The target was a uracil-DNA glycosylase-like domain-containing protein from Verrucomicrobiota.

Target sequence: MKKKKIETHKIGLVGQAPSRRGDPRKPLAGPNGQKIARLAGLNYDELIACRRRHLNTHYNGKRGKGYAFDHAKGKVKAADILLDWRVERIVLLGKNVARCFGFCDLPFLAEISVYGRRFLIFPHPSSINRWWNERRNERRARQLLQRFLRLGE

The site was a mostly helical surface, occupied by a 92-residue minibinder.

Starting binder sequence: NEKAIEEFKEMIRNAKTDEEKERGVQSLLWFLALNIKDEDERRKVTRVLMGLLRENLDTENGRKLLALLERKEAEGKLGSDEAIDEAFEIFQ

Backbone model:
Amino acid sequence: MKKKKIETHKIGLVGQAPSRRGDPRKPLAGPNGQKIARLAGLNYDELIACRRRHLNTHYNGKRGKGYAFDHAKGKVKAADILLDWRVERIVLLGKNVARCFGFCDLPFLAEISVYGRRFLIFPHPSSINRWWNERRNERRARQLLQRFLRLGE
Amino acid sequence: NEKAIEEFKEMIRNAKTDEEKERGVQSLLWFLALNIKDEDERRKVTRVLMGLLRENLDTENGRKLLALLERKEAEGKLGSDEAIDEAFEIFQ
Repeated sequence: MKKKKIETHKIGLVGQAPSRRGDPRKPLAGPNGQKIARLAGLNYDELIACRRRHLNTHYNGKRGKGYAFDHAKGKVKAADILLDWRVERIVLLGKNVARCFGFCDLPFLAEISVYGRRFLIFPHPSSINRWWNERRNERRARQLLQRFLRLGE
Repeated sequence: NEKAIEEFKEMIRNAKTDEEKERGVQSLLWFLALNIKDEDERRKVTRVLMGLLRENLDTENGRKLLALLERKEAEGKLGSDEAIDEAFEIFQ
């Protein structure tokens, strides 16, 4: 299907932390980012043109069945993002990321308009995230992500 | 939140330039807006910010912000959305 041009300069993507083998200088350029691009209908160049940042700058290892996350540093980085970024739409990848922006206890796929920006709380794209195992979840997430990225102007 | 506040304190105290210190202050304002919803807690964190301004930053914007926050405290408005919005305007 022919997709409309997306205004990538108005879009930000916020991840939790780089993977163990991820390049910290290229956030969301690896498999997690490629999954987001596939869901969004973006090619690689469009993905890389979006503003992108992880809330933790380094891989912190594993905790239980997930990955360790430094919430204090994440909250500092979330504040820095709002100070630095001029994007209009921001995708928050995971509940830990959303919590750092003050969006506690909101469901995945919730949309929030605050601070002059629109936010989408999106499930973390990691292959270990069982949320993606339900087909209806993936279909709804794909639909909402594509709509969110093409909202407004 | 307490750990994040300590990170901001160290960032501002250890900054080498007035520009870096002002950036840290603005980032702390965003943290306050994002993460501190309770007005009593906002007043406490804003008082921490005021202490940091007194101890670490003697710029025109820093003095304006401190004066603004002192006025808001005297008016009983330190934890209010109005106070936070006006604080952001100091830097823009």

On the target, V76, A78, A79, L82, L83, F101 and Y115 offered nonpolar surface, alongside the charged K73, K75, D80 and D84. The binder met them with its N terminus and first two helices. Each trial was compared with the parent, meaning the best design at that point. All structures and binding outcomes here were computed, not measured.

## Trial 1: Position 26

Q26→Y was predicted to destabilize the complex severely. The glutamine, in binder helix 2, rested against target L83, and the tyrosine did the same. The larger ring found no additional partner, though the contacts alone did not explain so large a penalty.

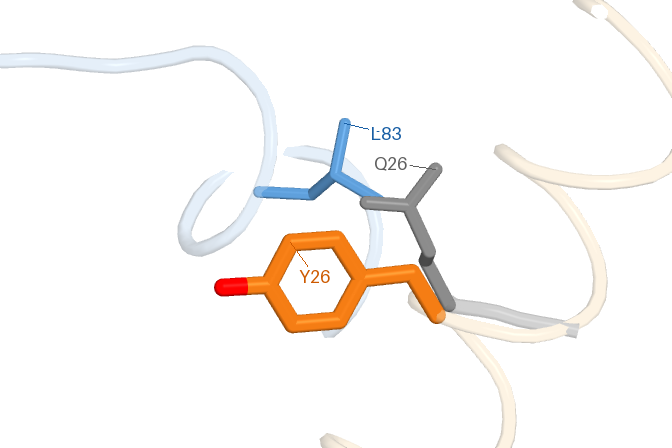
Q26→Y beside target L83, with the old side chain in gray, the new one in orange and the target in blue. The close-ups each come from a single predicted structure, whose polar contacts are dashed; some don't hold up in repeat predictions, and the text doesn't count them.

## Trial 2: Position 1

N1→F was expected to reduce affinity sharply. The binder's N-terminal asparagine had hydrogen-bonded to target K75, whereas phenylalanine could only lie against it. Binder N35 also lost its hydrogen bond to the backbone of target C100. Nonpolar contact was apparently a poor substitute for these polar interactions.

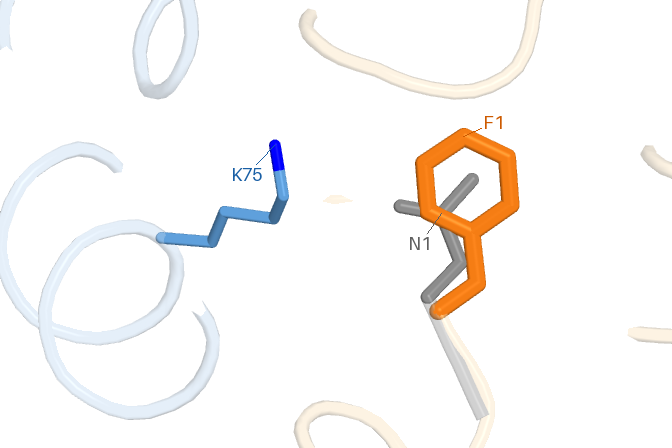
N1→F beside target K75.

## Trial 3: Position 34

L34→I, in helix 2, was predicted to stabilize the complex and was carried forward. Isoleucine kept the contacts with target L82, F101 and Y115 but gave up A78, and the backbone of binder A33 lost its hydrogen bond to Y115. The β-branched shape may have suited this hydrophobic patch better, although the contacts themselves showed only losses.

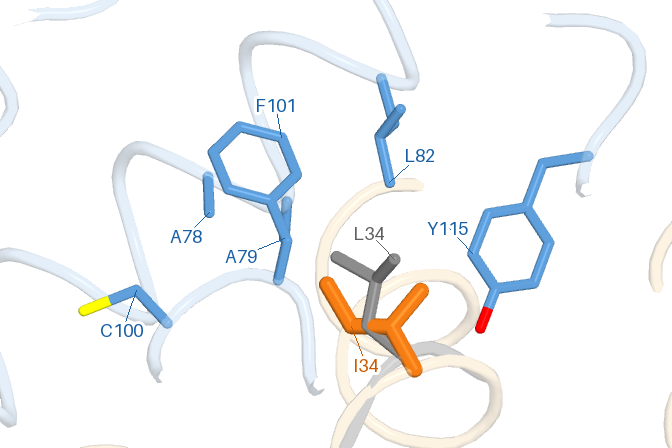
L34→I among target A78, A79, L82, C100, F101 and Y115.

## Trial 4: Positions 7 and 35

With E7→W/N35→Y, expected affinity fell steeply. In the parent, E7 of helix 1 formed a salt bridge with target K73 and touched V76, while N35 of helix 2 met target K75 and hydrogen-bonded to the C100 backbone. Neither aromatic replacement could be placed reliably, and the loss could not be assigned to either mutation alone.

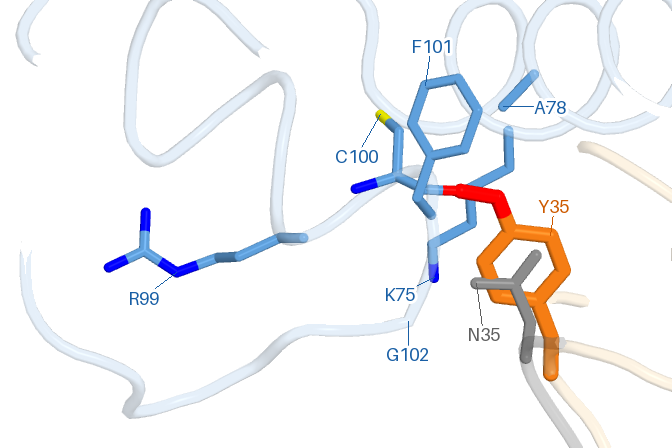
N35→Y with target K75, A78, R99, C100, F101 and G102.

## Trial 5: Position 23

The charge reversal R23→E was predicted to destabilize the complex greatly. From helix 2, the parent's arginine formed salt bridges with target D80 and D84 and lay along L83. Glutamate merely grazed L83. Besides losing the bridges, it was probably repelled by the two aspartates.

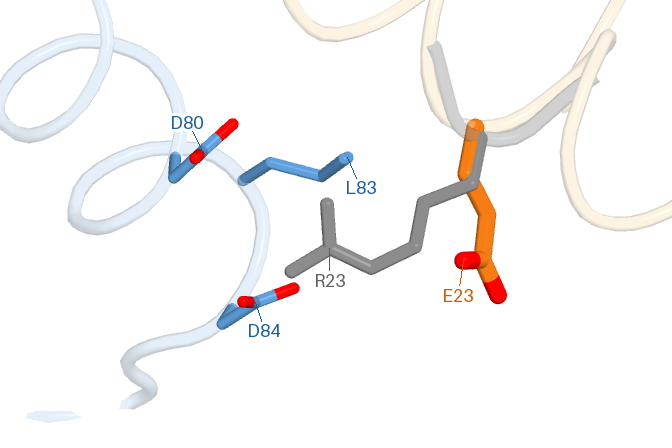
R23→E near target D80, L83 and D84.

## Trial 6: Position 35

A large reduction in affinity was expected from N35→W. Tryptophan retained the contact with target K75 and the hydrogen bond to the C100 backbone, and spread across R99, C100, G102 and C104. Meanwhile, binder E7 left target V76, and its salt bridge to K73 became a simple contact. Accommodating the indole may have shifted the binder at the expense of helix 1.

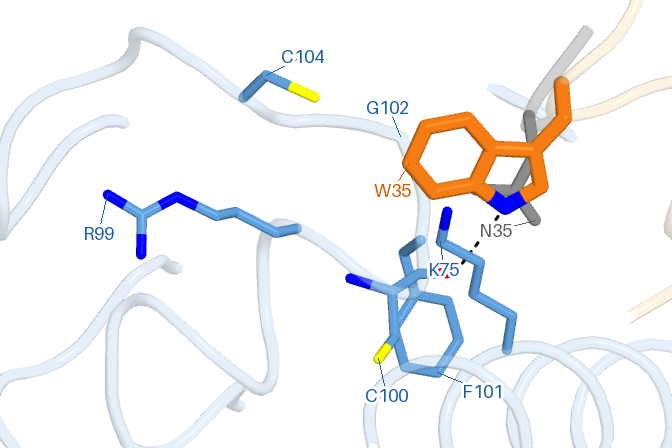
N35→W with target K75, R99, C100, F101, G102 and C104.

## Trial 7: Position 8

F8→I, in helix 1, was predicted to be strongly destabilizing. Both side chains touched target V76. Elsewhere, binder I34 reached target A78, but binder N35 lost its hydrogen bond to the target backbone at C100. The smaller, branched residue may have changed how the binder sat on the site.

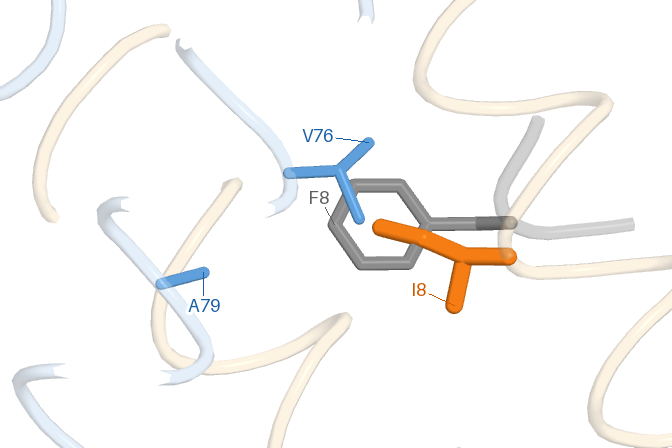
F8→I next to target V76 and A79.

## Trial 8: Position 1

N1→I was expected to reduce affinity by a wide margin. The hydrogen bond to target K75 disappeared, and isoleucine made no lasting contact in its place. As with phenylalanine, the likely problem was a side chain with no acceptor for the lysine's ammonium group.

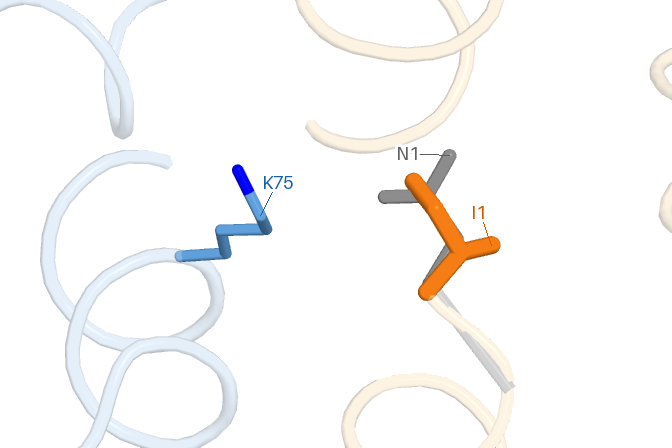
N1→I with target K75.

## Trial 9: Position 8

For F8→L, the prediction was a much less stable complex. Leucine still met target V76, but binder E7 no longer did, and binder N35 again lost its bond to target C100. Since leucine and isoleucine both fared badly, the missing aromatic ring was a likelier cause than the position of the branch.

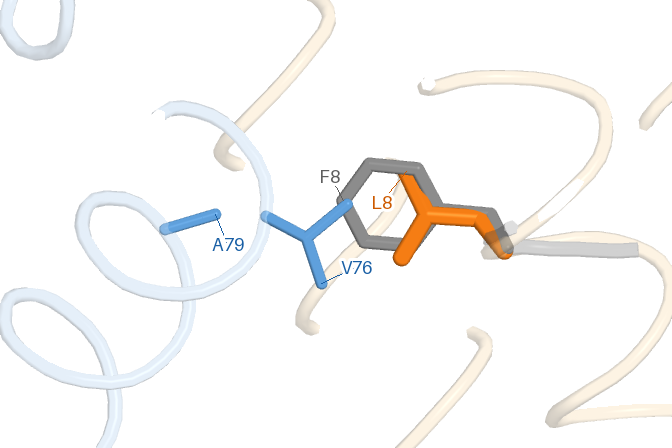
F8→L next to target V76 and A79.

## Trial 10: Positions 21 and 47

K21→Y/R47→K was expected to reduce affinity. These positions, in helices 2 and 3 respectively, had no persistent contact with the target before or after mutation. Binder F8 gained a contact with target A79, which did not explain the decline. An indirect effect on the binder's fold was possible.

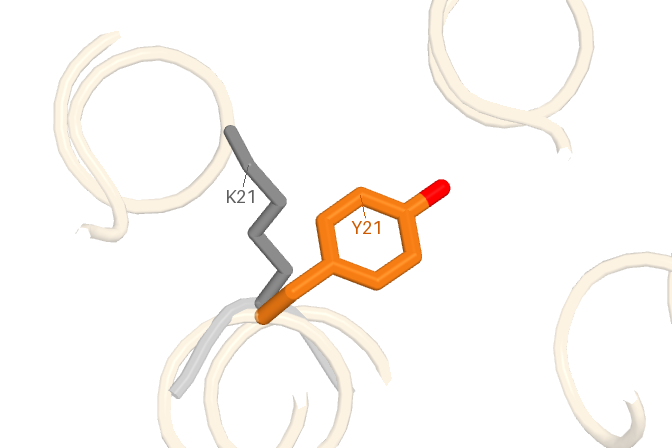
K21→Y, with no target residue close enough to be shown.

## Trial 11: Position 1

N1→D was expected to enhance affinity, and it joined I34 in the parent. The hydrogen bond to target K75 became a salt bridge. Aspartate is nearly the same size and shape as asparagine, so it probably added electrostatic attraction without requiring the interface to rearrange.

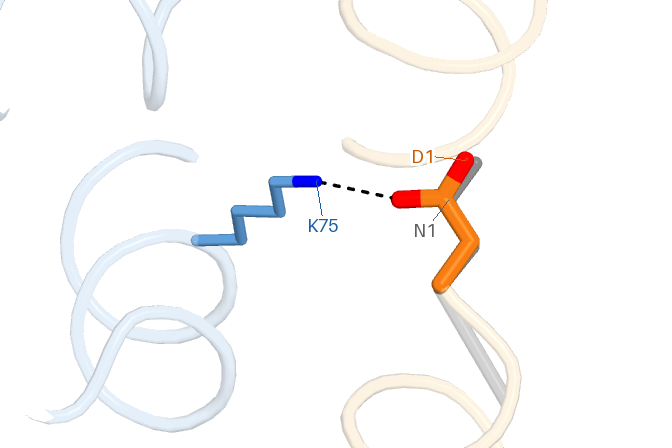
N1→D beside target K75.

## Trial 12: Position 1

D1→Y was predicted to destabilize the complex heavily. Tyrosine gave up the salt bridge to target K75 and found no stable partner, while the bridge between binder E7 and target K73 lapsed into ordinary contact. The tyrosine hydroxyl evidently could not stand in for a compact carboxylate.

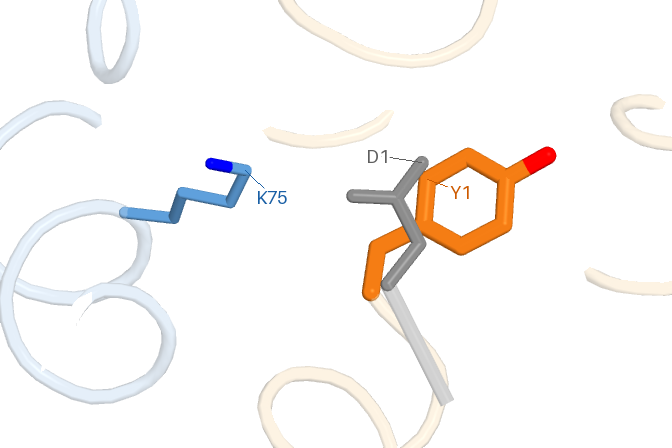
D1→Y with target K75.

## Trial 13: Position 7

E7→V left expected affinity about unchanged and was not adopted. Valine lost the salt bridge to target K73 but stayed against V76, and binder I34 picked up target A78. Either this bridge contributed little, or nonpolar contact compensated for its loss.

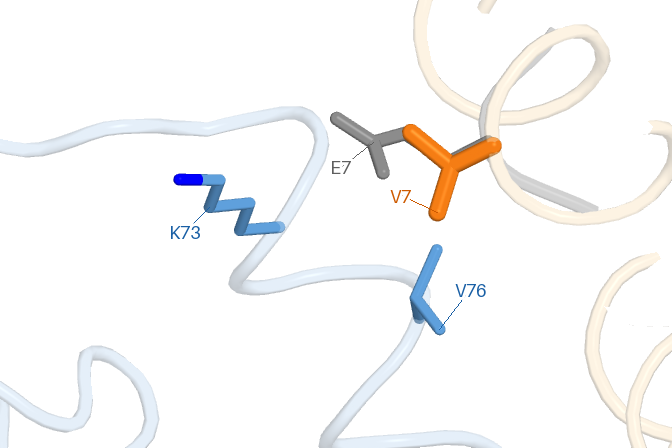
E7→V near target K73 and V76.

## Trial 14: Position 31

F31→I, in helix 2, was expected to reduce affinity drastically. The phenylalanine had lain against target K75, whose long aliphatic stem can support a flat ring. The isoleucine's placement was too uncertain to interpret, so a need for that ring remained an inference.

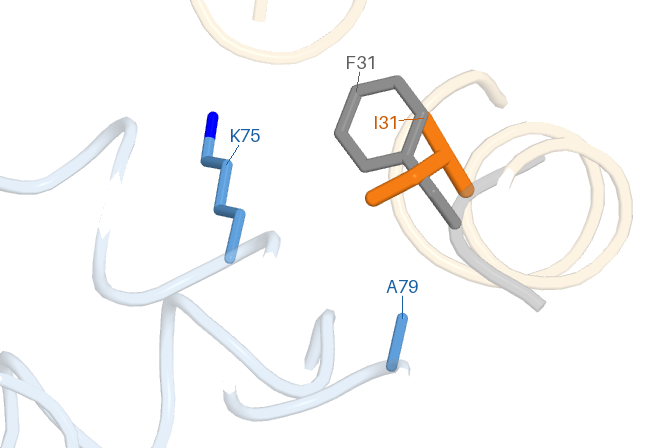
F31→I with target K75 and A79.

## Trial 15: Position 34

The reversion I34→L was predicted to destabilize the complex, so I34 stayed. Leucine recovered target A78 alongside L82, F101 and Y115, and the backbone hydrogen bond from binder A33 to target Y115 returned. This mirrored trial 3 and again suggested that side-chain fit mattered more here than the extra contacts.

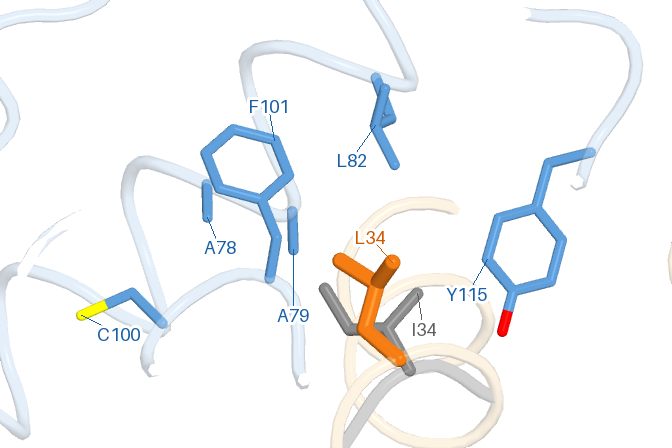
I34→L among target A78, A79, L82, C100, F101 and Y115.

## Trial 16: Position 27

S27→V was roughly neutral for predicted stability, and the parent kept serine. This helix 2 position exchanged a hydrogen bond to target D80 for van der Waals contact with A79 and D80. Binder R23 switched its salt bridge from target D84 to D80, and binder I34 gained target A78. The gains and losses seemed to cancel.

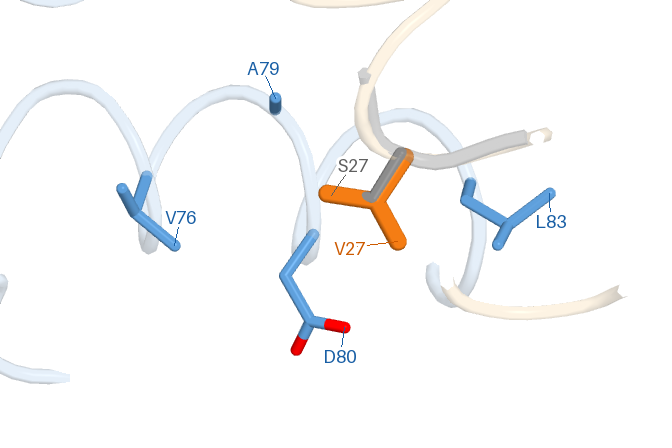
S27→V near target V76, A79, D80 and L83.

## Trial 17: Positions 11 and 33

M11→R/A33→L was predicted to stabilize the complex, and both mutations were carried forward. In helix 1, methionine had only brushed target V76, whereas arginine formed a salt bridge with D80. In helix 2, leucine turned alanine's marginal contact with target Y115 into a full one. Binder E7 lost touch with target V76. Charge pairing and hydrophobic coverage were both plausible causes, but neither mutation was tested alone.

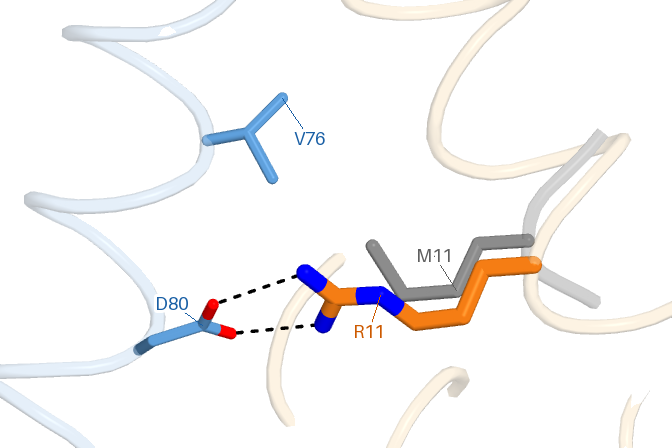
M11→R near target V76 and D80.

## Trial 18: Position 8

F8→W made no appreciable difference to expected affinity, and F8 was retained. Tryptophan kept target V76 and extended to A79, while binder E7 regained its contact with V76. Set against the aliphatic replacements, this suggested that an aromatic ring mattered but that enlarging it added little.

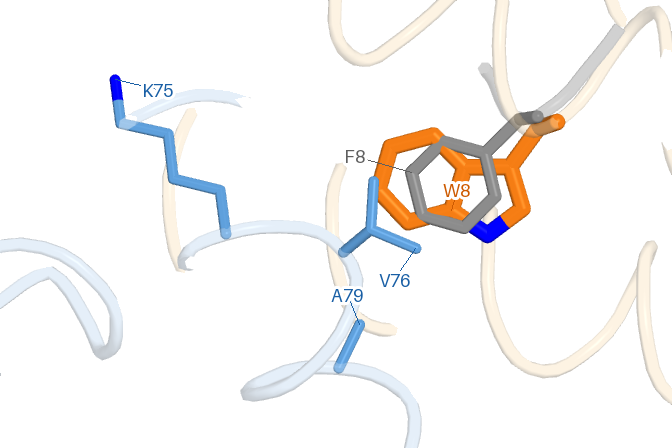
F8→W with target K75, V76 and A79.

## The resulting design

The best design came from trial 17 and carried N1→D/M11→R/A33→L/L34→I. It was predicted to form a far more stable complex than the starting binder, and its interface was modelled with confidence.

Final binder sequence: DEKAIEEFKERIRNAKTDEEKERGVQSLLWFLLINIKDEDERRKVTRVLMGLLRENLDTENGRKLLALLERKEAEGKLGSDEAIDEAFEIFQ

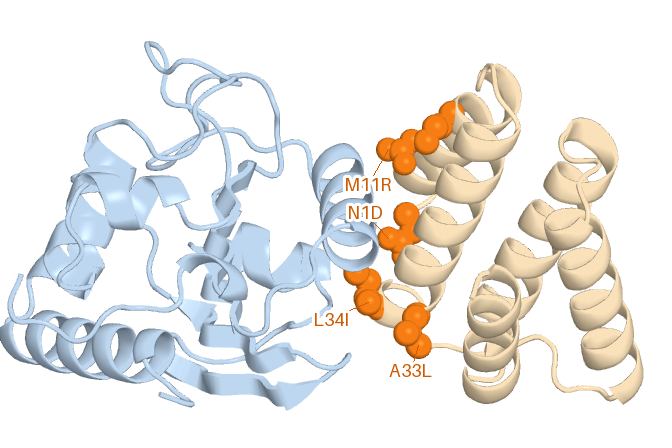
The final complex, with the target in pale blue, the binder in pale orange and the side chains that differ from the start as orange spheres.

## What the target favored

The predictions favored a hydrophobic face on binder helix 2. W30, which was never varied, covered target A79, L82, L83 and Y115. Isoleucine was preferred to leucine at position 34, against target L82, F101 and Y115. Aromatic residues did best at position 8, over target V76, and at position 31, against target K75, although only isoleucine was tried as an alternative there.

Around that core, the predictions favored complementary charges: aspartate at binder position 1 for target K75, and arginine at 23 for target D80 or D84. Binder R11 and L33, meeting target D80 and Y115 respectively, were supported only as a pair. Binder Q26 and N35 were best left alone, while positions 7 and 27 each tolerated valine.

The changes to avoid, on predicted affinity, were hydrophobic or aromatic residues at binder position 1, branched aliphatics at 8 or 31, an acid at 23, and bulky rings at 26 or 35.